The target is a winged helix-turn-helix transcriptional regulator from Thermoprotei.

Target sequence, possibly one domain of the protein: MTNIHVIPTVNISKKSYQTKFNMPRRQTDKVFERKEQIIEFLKKYGELTTSRLIQLTGLSHSQIFYVLKLLEKENIIKEVKRGKIAYWKLVEAKEA

Starting nanobody, numbered sequentially along its chain: EVQLVESGGGLVQAGGSLRLSCVASGIIDDNDIMAWYRQPPGNERDWVATIEDDETMYADSVKGRFTVSRDNAKNTLYLQMNSLEPEDTATYYCWDFDEDIWGQGTLVTVSS

All structures and outcomes here come from computation, so every statement about binding is a prediction and none is a measurement.

What happens when the binder takes Thr50Tyr in CDR2 together with Trp95Asn in CDR3?

The variant is expected to be a weaker binder, and the starting design remains the parent sequence. Both original residues rest against the target's Tyr66, and Trp95 also covers Ser62 and Gln63 of the same helix. The variant cannot be placed reliably on the target. Crowding by the new tyrosine or loss of the broad indole ring could each be responsible.

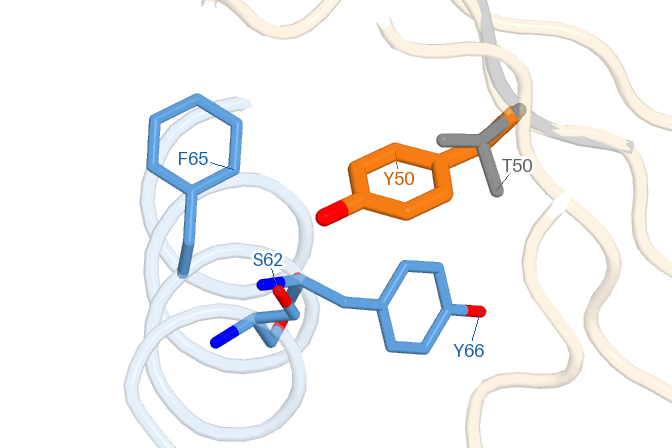
Thr50Tyr is overlaid on the earlier pose near the target's Ser62, Phe65 and Tyr66, with the old side chain gray, the new one orange and target residues blue. Here and below, any dashes link polar atoms that lie close in one sampled model; the text goes by what most predictions agree on, which may be fewer bonds.

How does the binder fare with Phe97Val in CDR3?

It is inferior by the score. Phe97 lies against the target's Val31, Gln63, Tyr66 and Val67, and its backbone forms a hydrogen bond with Gln63. With valine, no dependable pose emerges. Although still hydrophobic, valine is probably too short to span a patch formed by two helices.

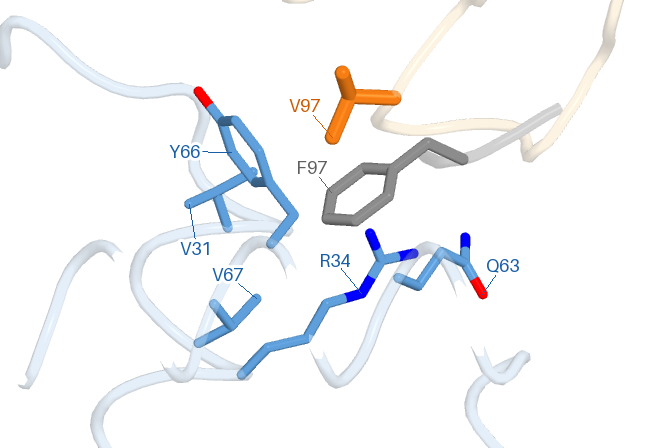
Phe97Val is shown with the target's Val31, Gln63, Tyr66 and Val67.

What does Asp100Ser, further along CDR3, do?

This trial yields what is expected to be a weaker binder. Asp100 makes a hydrogen bond with the target's loop residue Ser60 and leans on Gln63, whereas the serine variant's placement is uncertain. Serine can also form hydrogen bonds, so the carboxylate's charge or shape may matter.

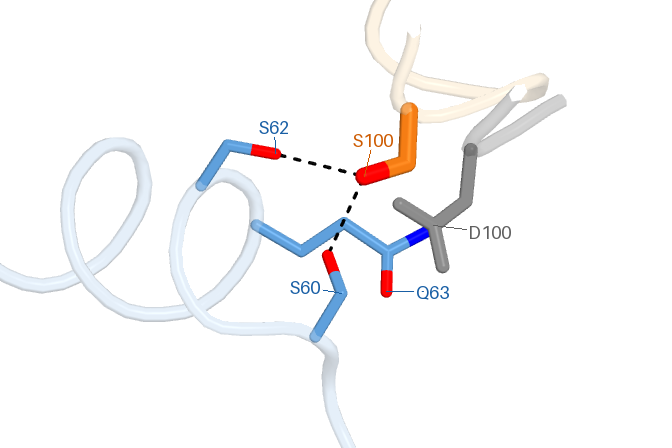
Asp100Ser appears beside the target's Ser60, Ser62 and Gln63.

And what about Asp100Phe at the same position?

By the score, it is inferior to the parent sequence. A phenyl ring cannot reproduce aspartate's hydrogen bond to the target's Ser60, and the complex is no longer modelled convincingly. These polar surroundings seem a poor home for a bulky hydrophobic group.

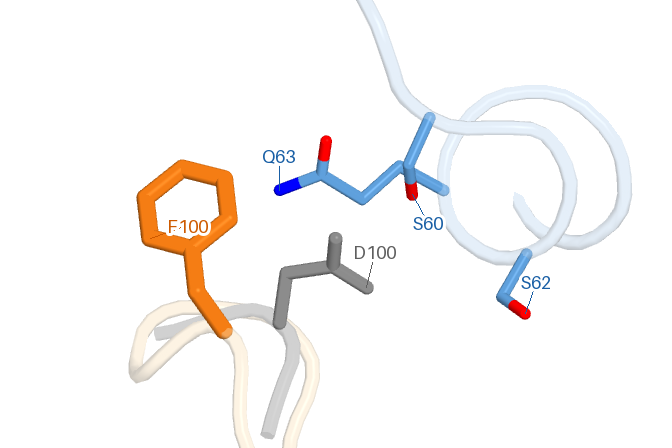
Asp100Phe is superimposed on the earlier pose by the target's Ser60, Ser62 and Gln63.

What follows from Ile33Trp in CDR1?

The result is expected to be a weaker binder. Ile33 sits against the ring of the target's Tyr66, but the tryptophan variant settles into no trustworthy arrangement. The much larger indole may not fit where a compact aliphatic side chain does.

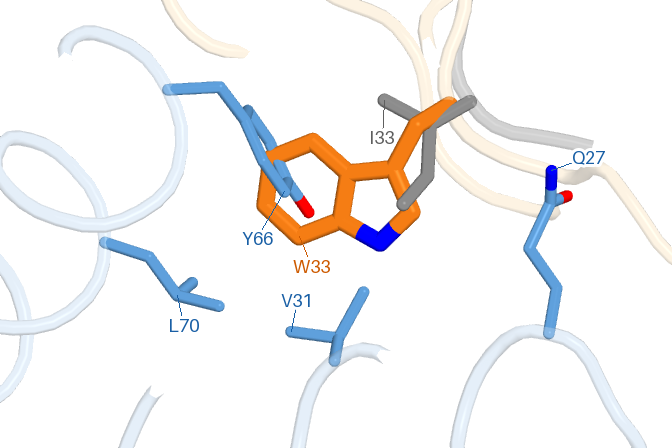
Ile33Trp is laid onto the earlier pose near the target's Gln27, Val31, Tyr66 and Leu70.

How does Thr50Val in CDR2 compare?

It is superior by the score and becomes the parent sequence. Valine has nearly threonine's shape, with a methyl replacing the hydroxyl, and keeps the contact with the target's Tyr66. A less polar surface may suit that ring, but the contacts do not clearly explain the gain: the binder's Asp98 loses its hold on the target's Gln27, and the binder's Glu52 comes near the like charge of the target's Asp29.

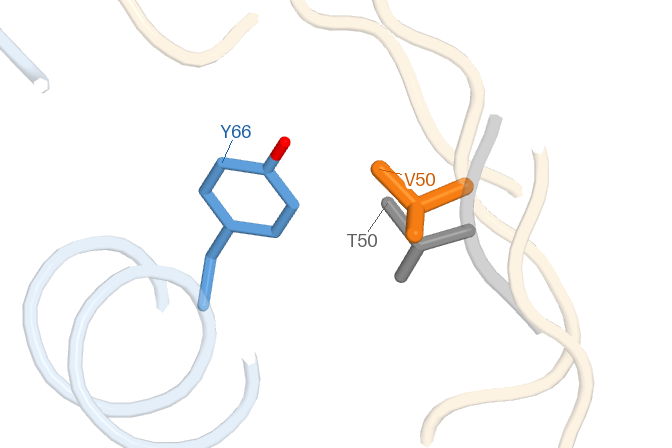
Thr50Val is drawn next to the target's Tyr66.

What comes of combining Asp53Val and Thr56Ile in CDR2 with Asp98Asn in CDR3?

This variant is expected to be a much weaker binder, and it is dropped. In the parent sequence, Asp53 forms a salt bridge with the target's Arg26, while Thr56 only grazes Lys73 and Asp98 just brushes Lys30 and Gln63. The variant has no credible pose. Losing the salt bridge is a plausible cause, though the three mutations cannot be judged separately.

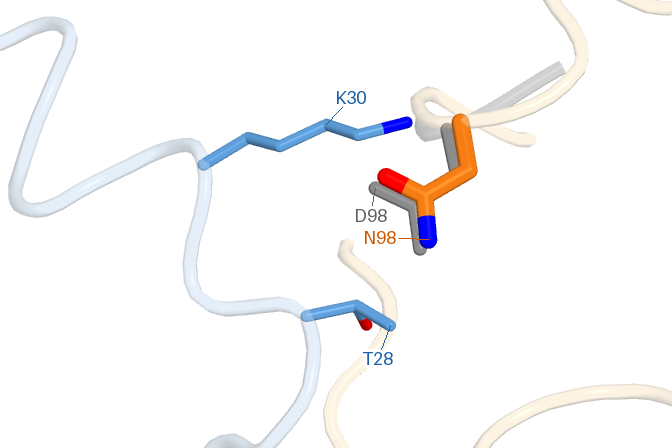
Asp98Asn is overlaid on the earlier pose near the target's Thr28 and Lys30.

What is the effect of Asn31Asp, Val50Thr and Phe97Tyr, one mutation in each CDR?

The combination is expected to be a stronger binder, and all three mutations are carried forward. Asn31 hardly reaches the target's Arg25 and Arg26, whereas Asp31 makes a salt bridge with Lys30. The binder's restored Thr50 still meets the target's Tyr66, and Tyr97 keeps phenylalanine's contacts while adding a hydroxyl. The binder's Met57 also picks up the target's Lys69. The new charge pair could help, but the credit belongs to the set.

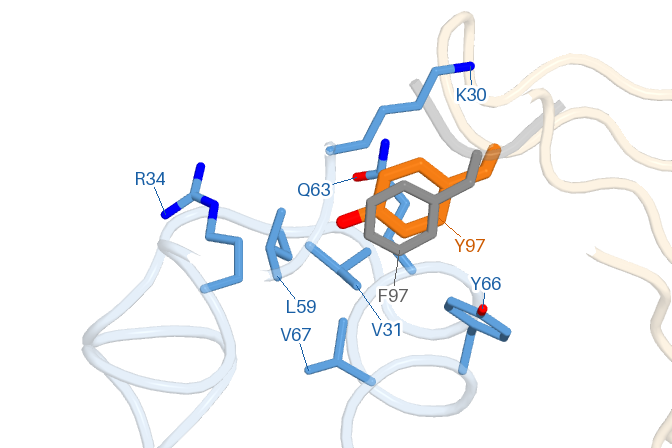
Phe97Tyr is shown among the target's Val31, Arg34, Gln63, Tyr66 and Val67.

How does Asp100Ser behave in this parent sequence?

It is far inferior by the score. Serine preserves both the hydrogen bond to the target's Ser60 and the contact with Gln63. Elsewhere, the binder's Trp95 gains a hydrogen bond to the target's Ser62, and Met57 lets go of Lys69. These small changes hardly account for so large a drop. Aspartate's negative charge may be valuable against this lysine- and arginine-rich target.

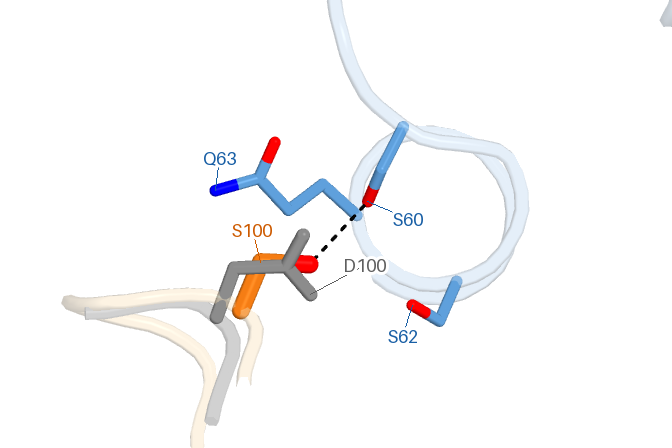
Asp100Ser is pictured with the target's Ser60, Ser62 and Gln63.

What if CDR3 takes both Asp98Glu and Asp100Asn?

The pair is expected to make a weaker binder. Asp98 has a salt bridge with the target's Lys30, but the longer glutamate only skims Lys30 and Gln63. Asn100 retains aspartate's contacts and adds a hydrogen bond to the target's Ser62, as does the binder's Trp95. The extra hydrogen bonds apparently fail to offset the broken salt bridge, the lost charge at position 100, or both.

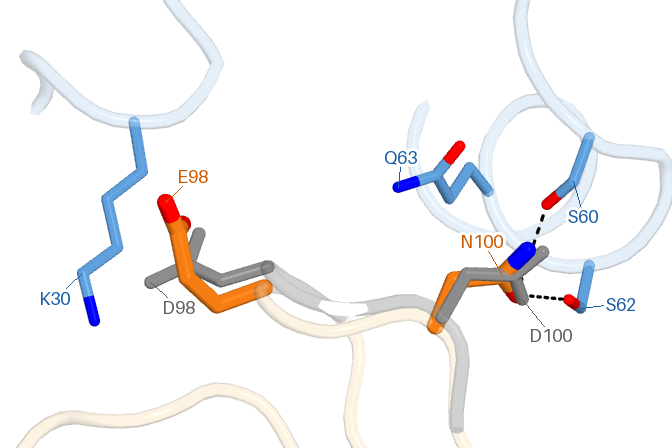
Asp100Asn and Asp98Glu appear with the target's Lys30, Ser60, Ser62 and Gln63.

Where does pairing Glu55Asp in CDR2 with Asp98Asn in CDR3 lead?

It leads to a design that is inferior by the score. Glu55 forms a salt bridge with the target's Lys73, while aspartate, one methylene shorter, holds no lasting contact. Binder position 98 trades its salt bridge with the target's Lys30 for a hydrogen bond and packing with Gln27. The pose also moves. Glutamate's reach may be needed, although this trial does not isolate it.

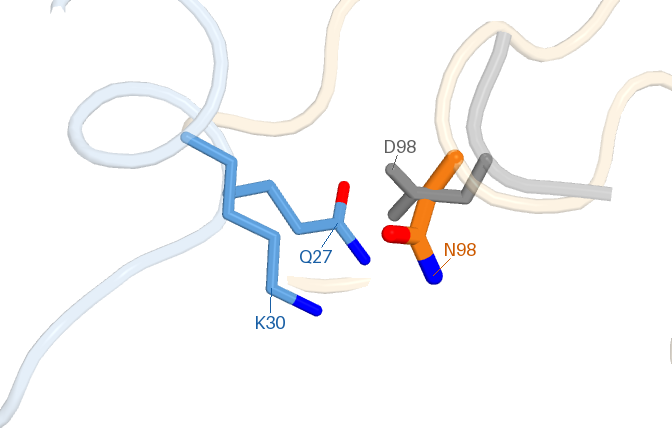
Asp98Asn is drawn with the target's Gln27 and Lys30.

What happens when Asp98Asn comes with Asp32Thr in CDR1?

This variant is expected to be a stronger binder and takes over as the parent sequence. Both aspartates give up salt bridges with the target's Lys30. Thr32 makes no persistent contact, and Asn98 again packs and hydrogen-bonds with the target's Gln27. The binder's Asp31 now lies along the target's Arg26, forming a salt bridge with it and a hydrogen bond to the backbone of Gln27, though the binder's Glu52 loses its hydrogen bond to Tyr66.

Three acids around one lysine may have been more than it could use. Since Asp98Asn also occurs in two less favorable variants, its value on its own is unknown.

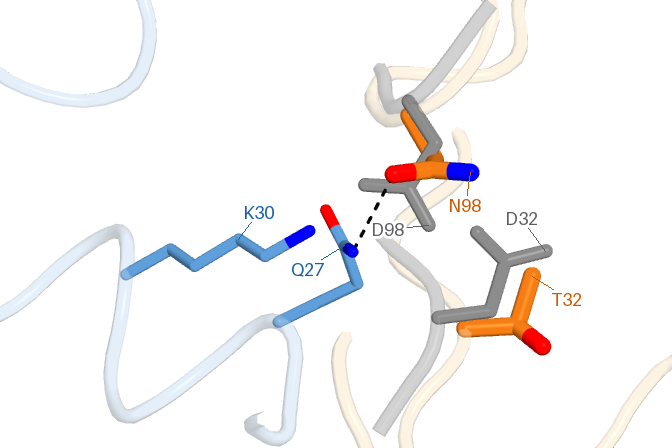
Asp98Asn and Asp32Thr are shown near the target's Gln27 and Lys30.

What does the reversion Tyr97Phe do in CDR3?

The variant is expected to be a much weaker binder. Tyr97 nestles against the target's Val31, Gln63 and Tyr66, with a backbone hydrogen bond to Gln63, and removing its hydroxyl leaves the pose in doubt. Phenylalanine occupied this patch in the starting design, so the hydroxyl's importance may depend on the other mutations. No specific hydrogen bond from that group explains the preference.

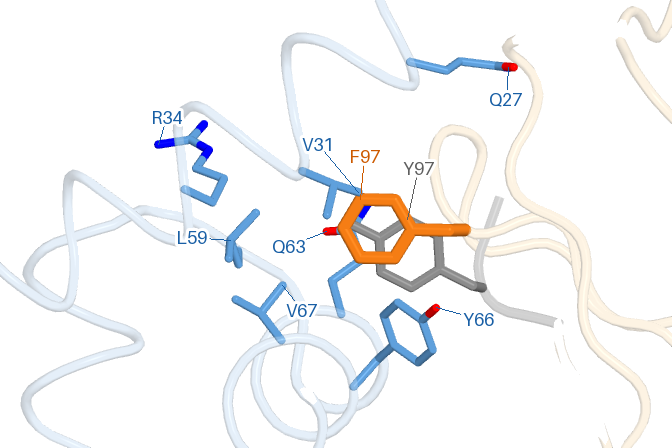
Tyr97Phe is set among the target's Gln27, Val31, Arg34, Gln63, Tyr66 and Val67.

How does the binder respond to Met57Glu in CDR2?

By the score, it is far inferior. Met57 stretches across the target's Tyr66, Lys69, Leu70 and Lys73, and the glutamate variant cannot be positioned with any certainty. Despite the two lysines, this surface probably acts as a hydrophobic one, with their hydrocarbon stems flanking the tyrosine and leucine. Burying a carboxylate there would be costly.

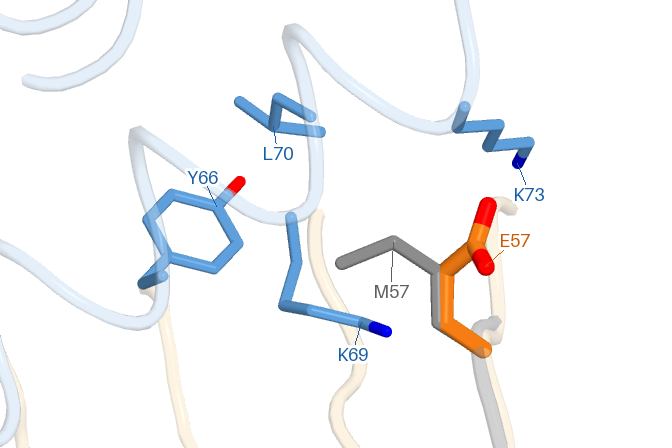
Met57Glu is superimposed on the earlier pose by the target's Tyr66, Lys69, Leu70 and Lys73.

What does Ile33Tyr bring to CDR1?

It gives what is expected to be a weaker binder. Isoleucine touches only the target's Tyr66, while tyrosine also reaches Thr28 and Val31 and hydrogen-bonds with Thr28. The binder shifts, so that its Ile51 backbone bonds to the target's Tyr66 and its Glu52 meets Lys35 and Leu70. However, the binder's Asp30 and Asp31 both lose their salt bridges to the target's Arg26. As with tryptophan, the larger ring seems to disturb the fit.

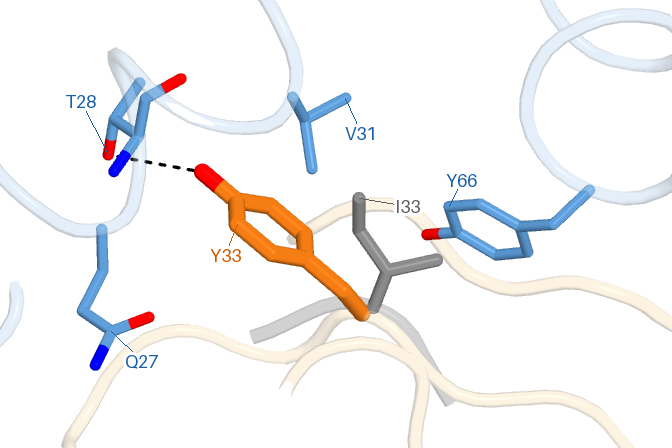
Ile33Tyr is shown with the target's Gln27, Thr28, Val31 and Tyr66, with the old binder laid onto the new pose.

How does Glu52Gln in CDR2 turn out?

It is superior by the score and joins the parent sequence. Glutamine rests on the target's Thr28 just as glutamate does. The binder's Asp31 gains a hydrogen bond to that threonine, while Asn98 loses its hydrogen bond to the target's Gln27. A neutral amide may be easier to accommodate next to the target's Asp29, which Glu52 approached in an earlier model.

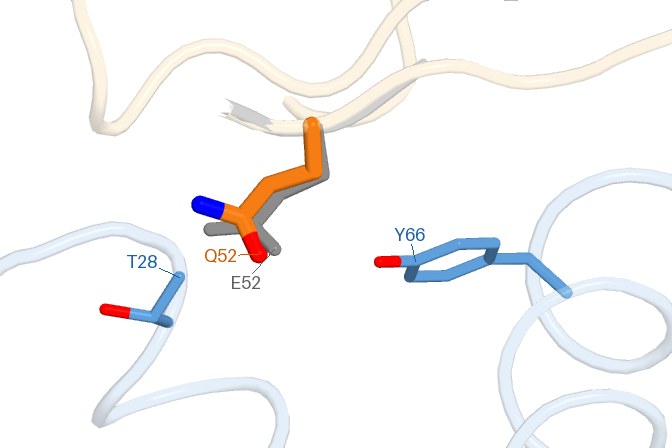
Glu52Gln appears beside the target's Thr28 and Tyr66.

What is the outcome of Tyr97His in CDR3?

This design is expected to be a much weaker binder. Histidine keeps the backbone hydrogen bond to the target's Gln63 and still touches Gln63 and Tyr66, but it loses Val31 and Val67. Its smaller, more polar ring likely leaves the hydrophobic part of the patch unfilled.

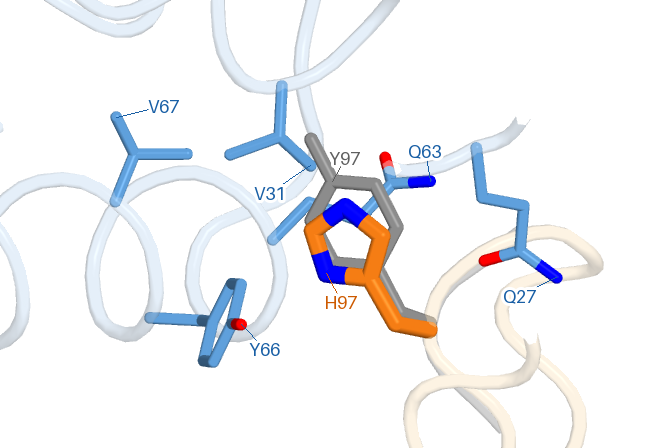
Tyr97His is drawn with the target's Val31, Gln63, Tyr66 and Val67, with the old binder overlaid on the new pose.

What results from Asp30Glu in CDR1?

The variant is about level by the score, so the parent sequence keeps its aspartate. Asp30 forms a salt bridge with the target's Arg26, which glutamate only just reaches. That bridge may be dispensable, perhaps because the binder's Asp31 engages the same arginine in the parent sequence.

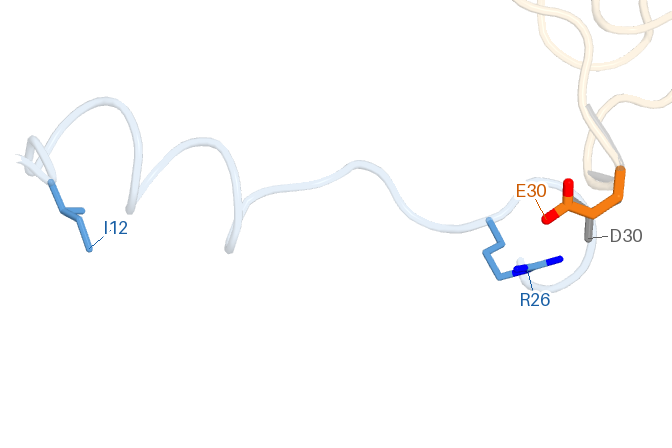
Asp30Glu is pictured near the target's Ile12 and Arg26.

The best design overall carries Asn31Asp, Asp32Thr, Glu52Gln, Phe97Tyr and Asp98Asn, with position 50 back at threonine. It is expected to be a much stronger binder than the starting nanobody, and its interface is modelled with confidence.

Final sequence: EVQLVESGGGLVQAGGSLRLSCVASGIIDDDTIMAWYRQPPGNERDWVATIQDDETMYADSVKGRFTVSRDNAKNTLYLQMNSLEPEDTATYYCWDYNEDIWGQGTLVTVSS

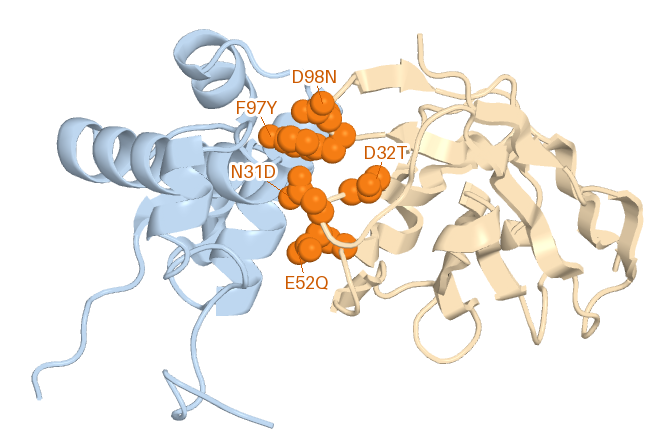
The final complex shows the target in pale blue and the binder in pale orange, with side chains that differ from the start as orange spheres.

What, then, does this target want from a binder?

The predictions favor close coverage of the target helix running from Ser62 to Lys73, especially around Tyr66. On the binder, that means tyrosine at 97 to reach the target's Val31 and Val67, hydrophobic methionine at 57, and compact side chains at 33 and 50. The binder's Trp47, Trp95 and Trp102 complete this surface, although none is tested alone.

Around that core, the predictions favor selectively placed acids: binder Asp31 at the target's Arg26, Glu55 at Lys73, and Asp100 at Ser60. Neutral polar side chains are preferred at binder position 52 and, as a pair, at 32 and 98. The changes to avoid are a large aromatic at 33, a carboxylate at 57, a smaller side chain at 97, and replacement of Asp100, even by a residue that keeps its contacts.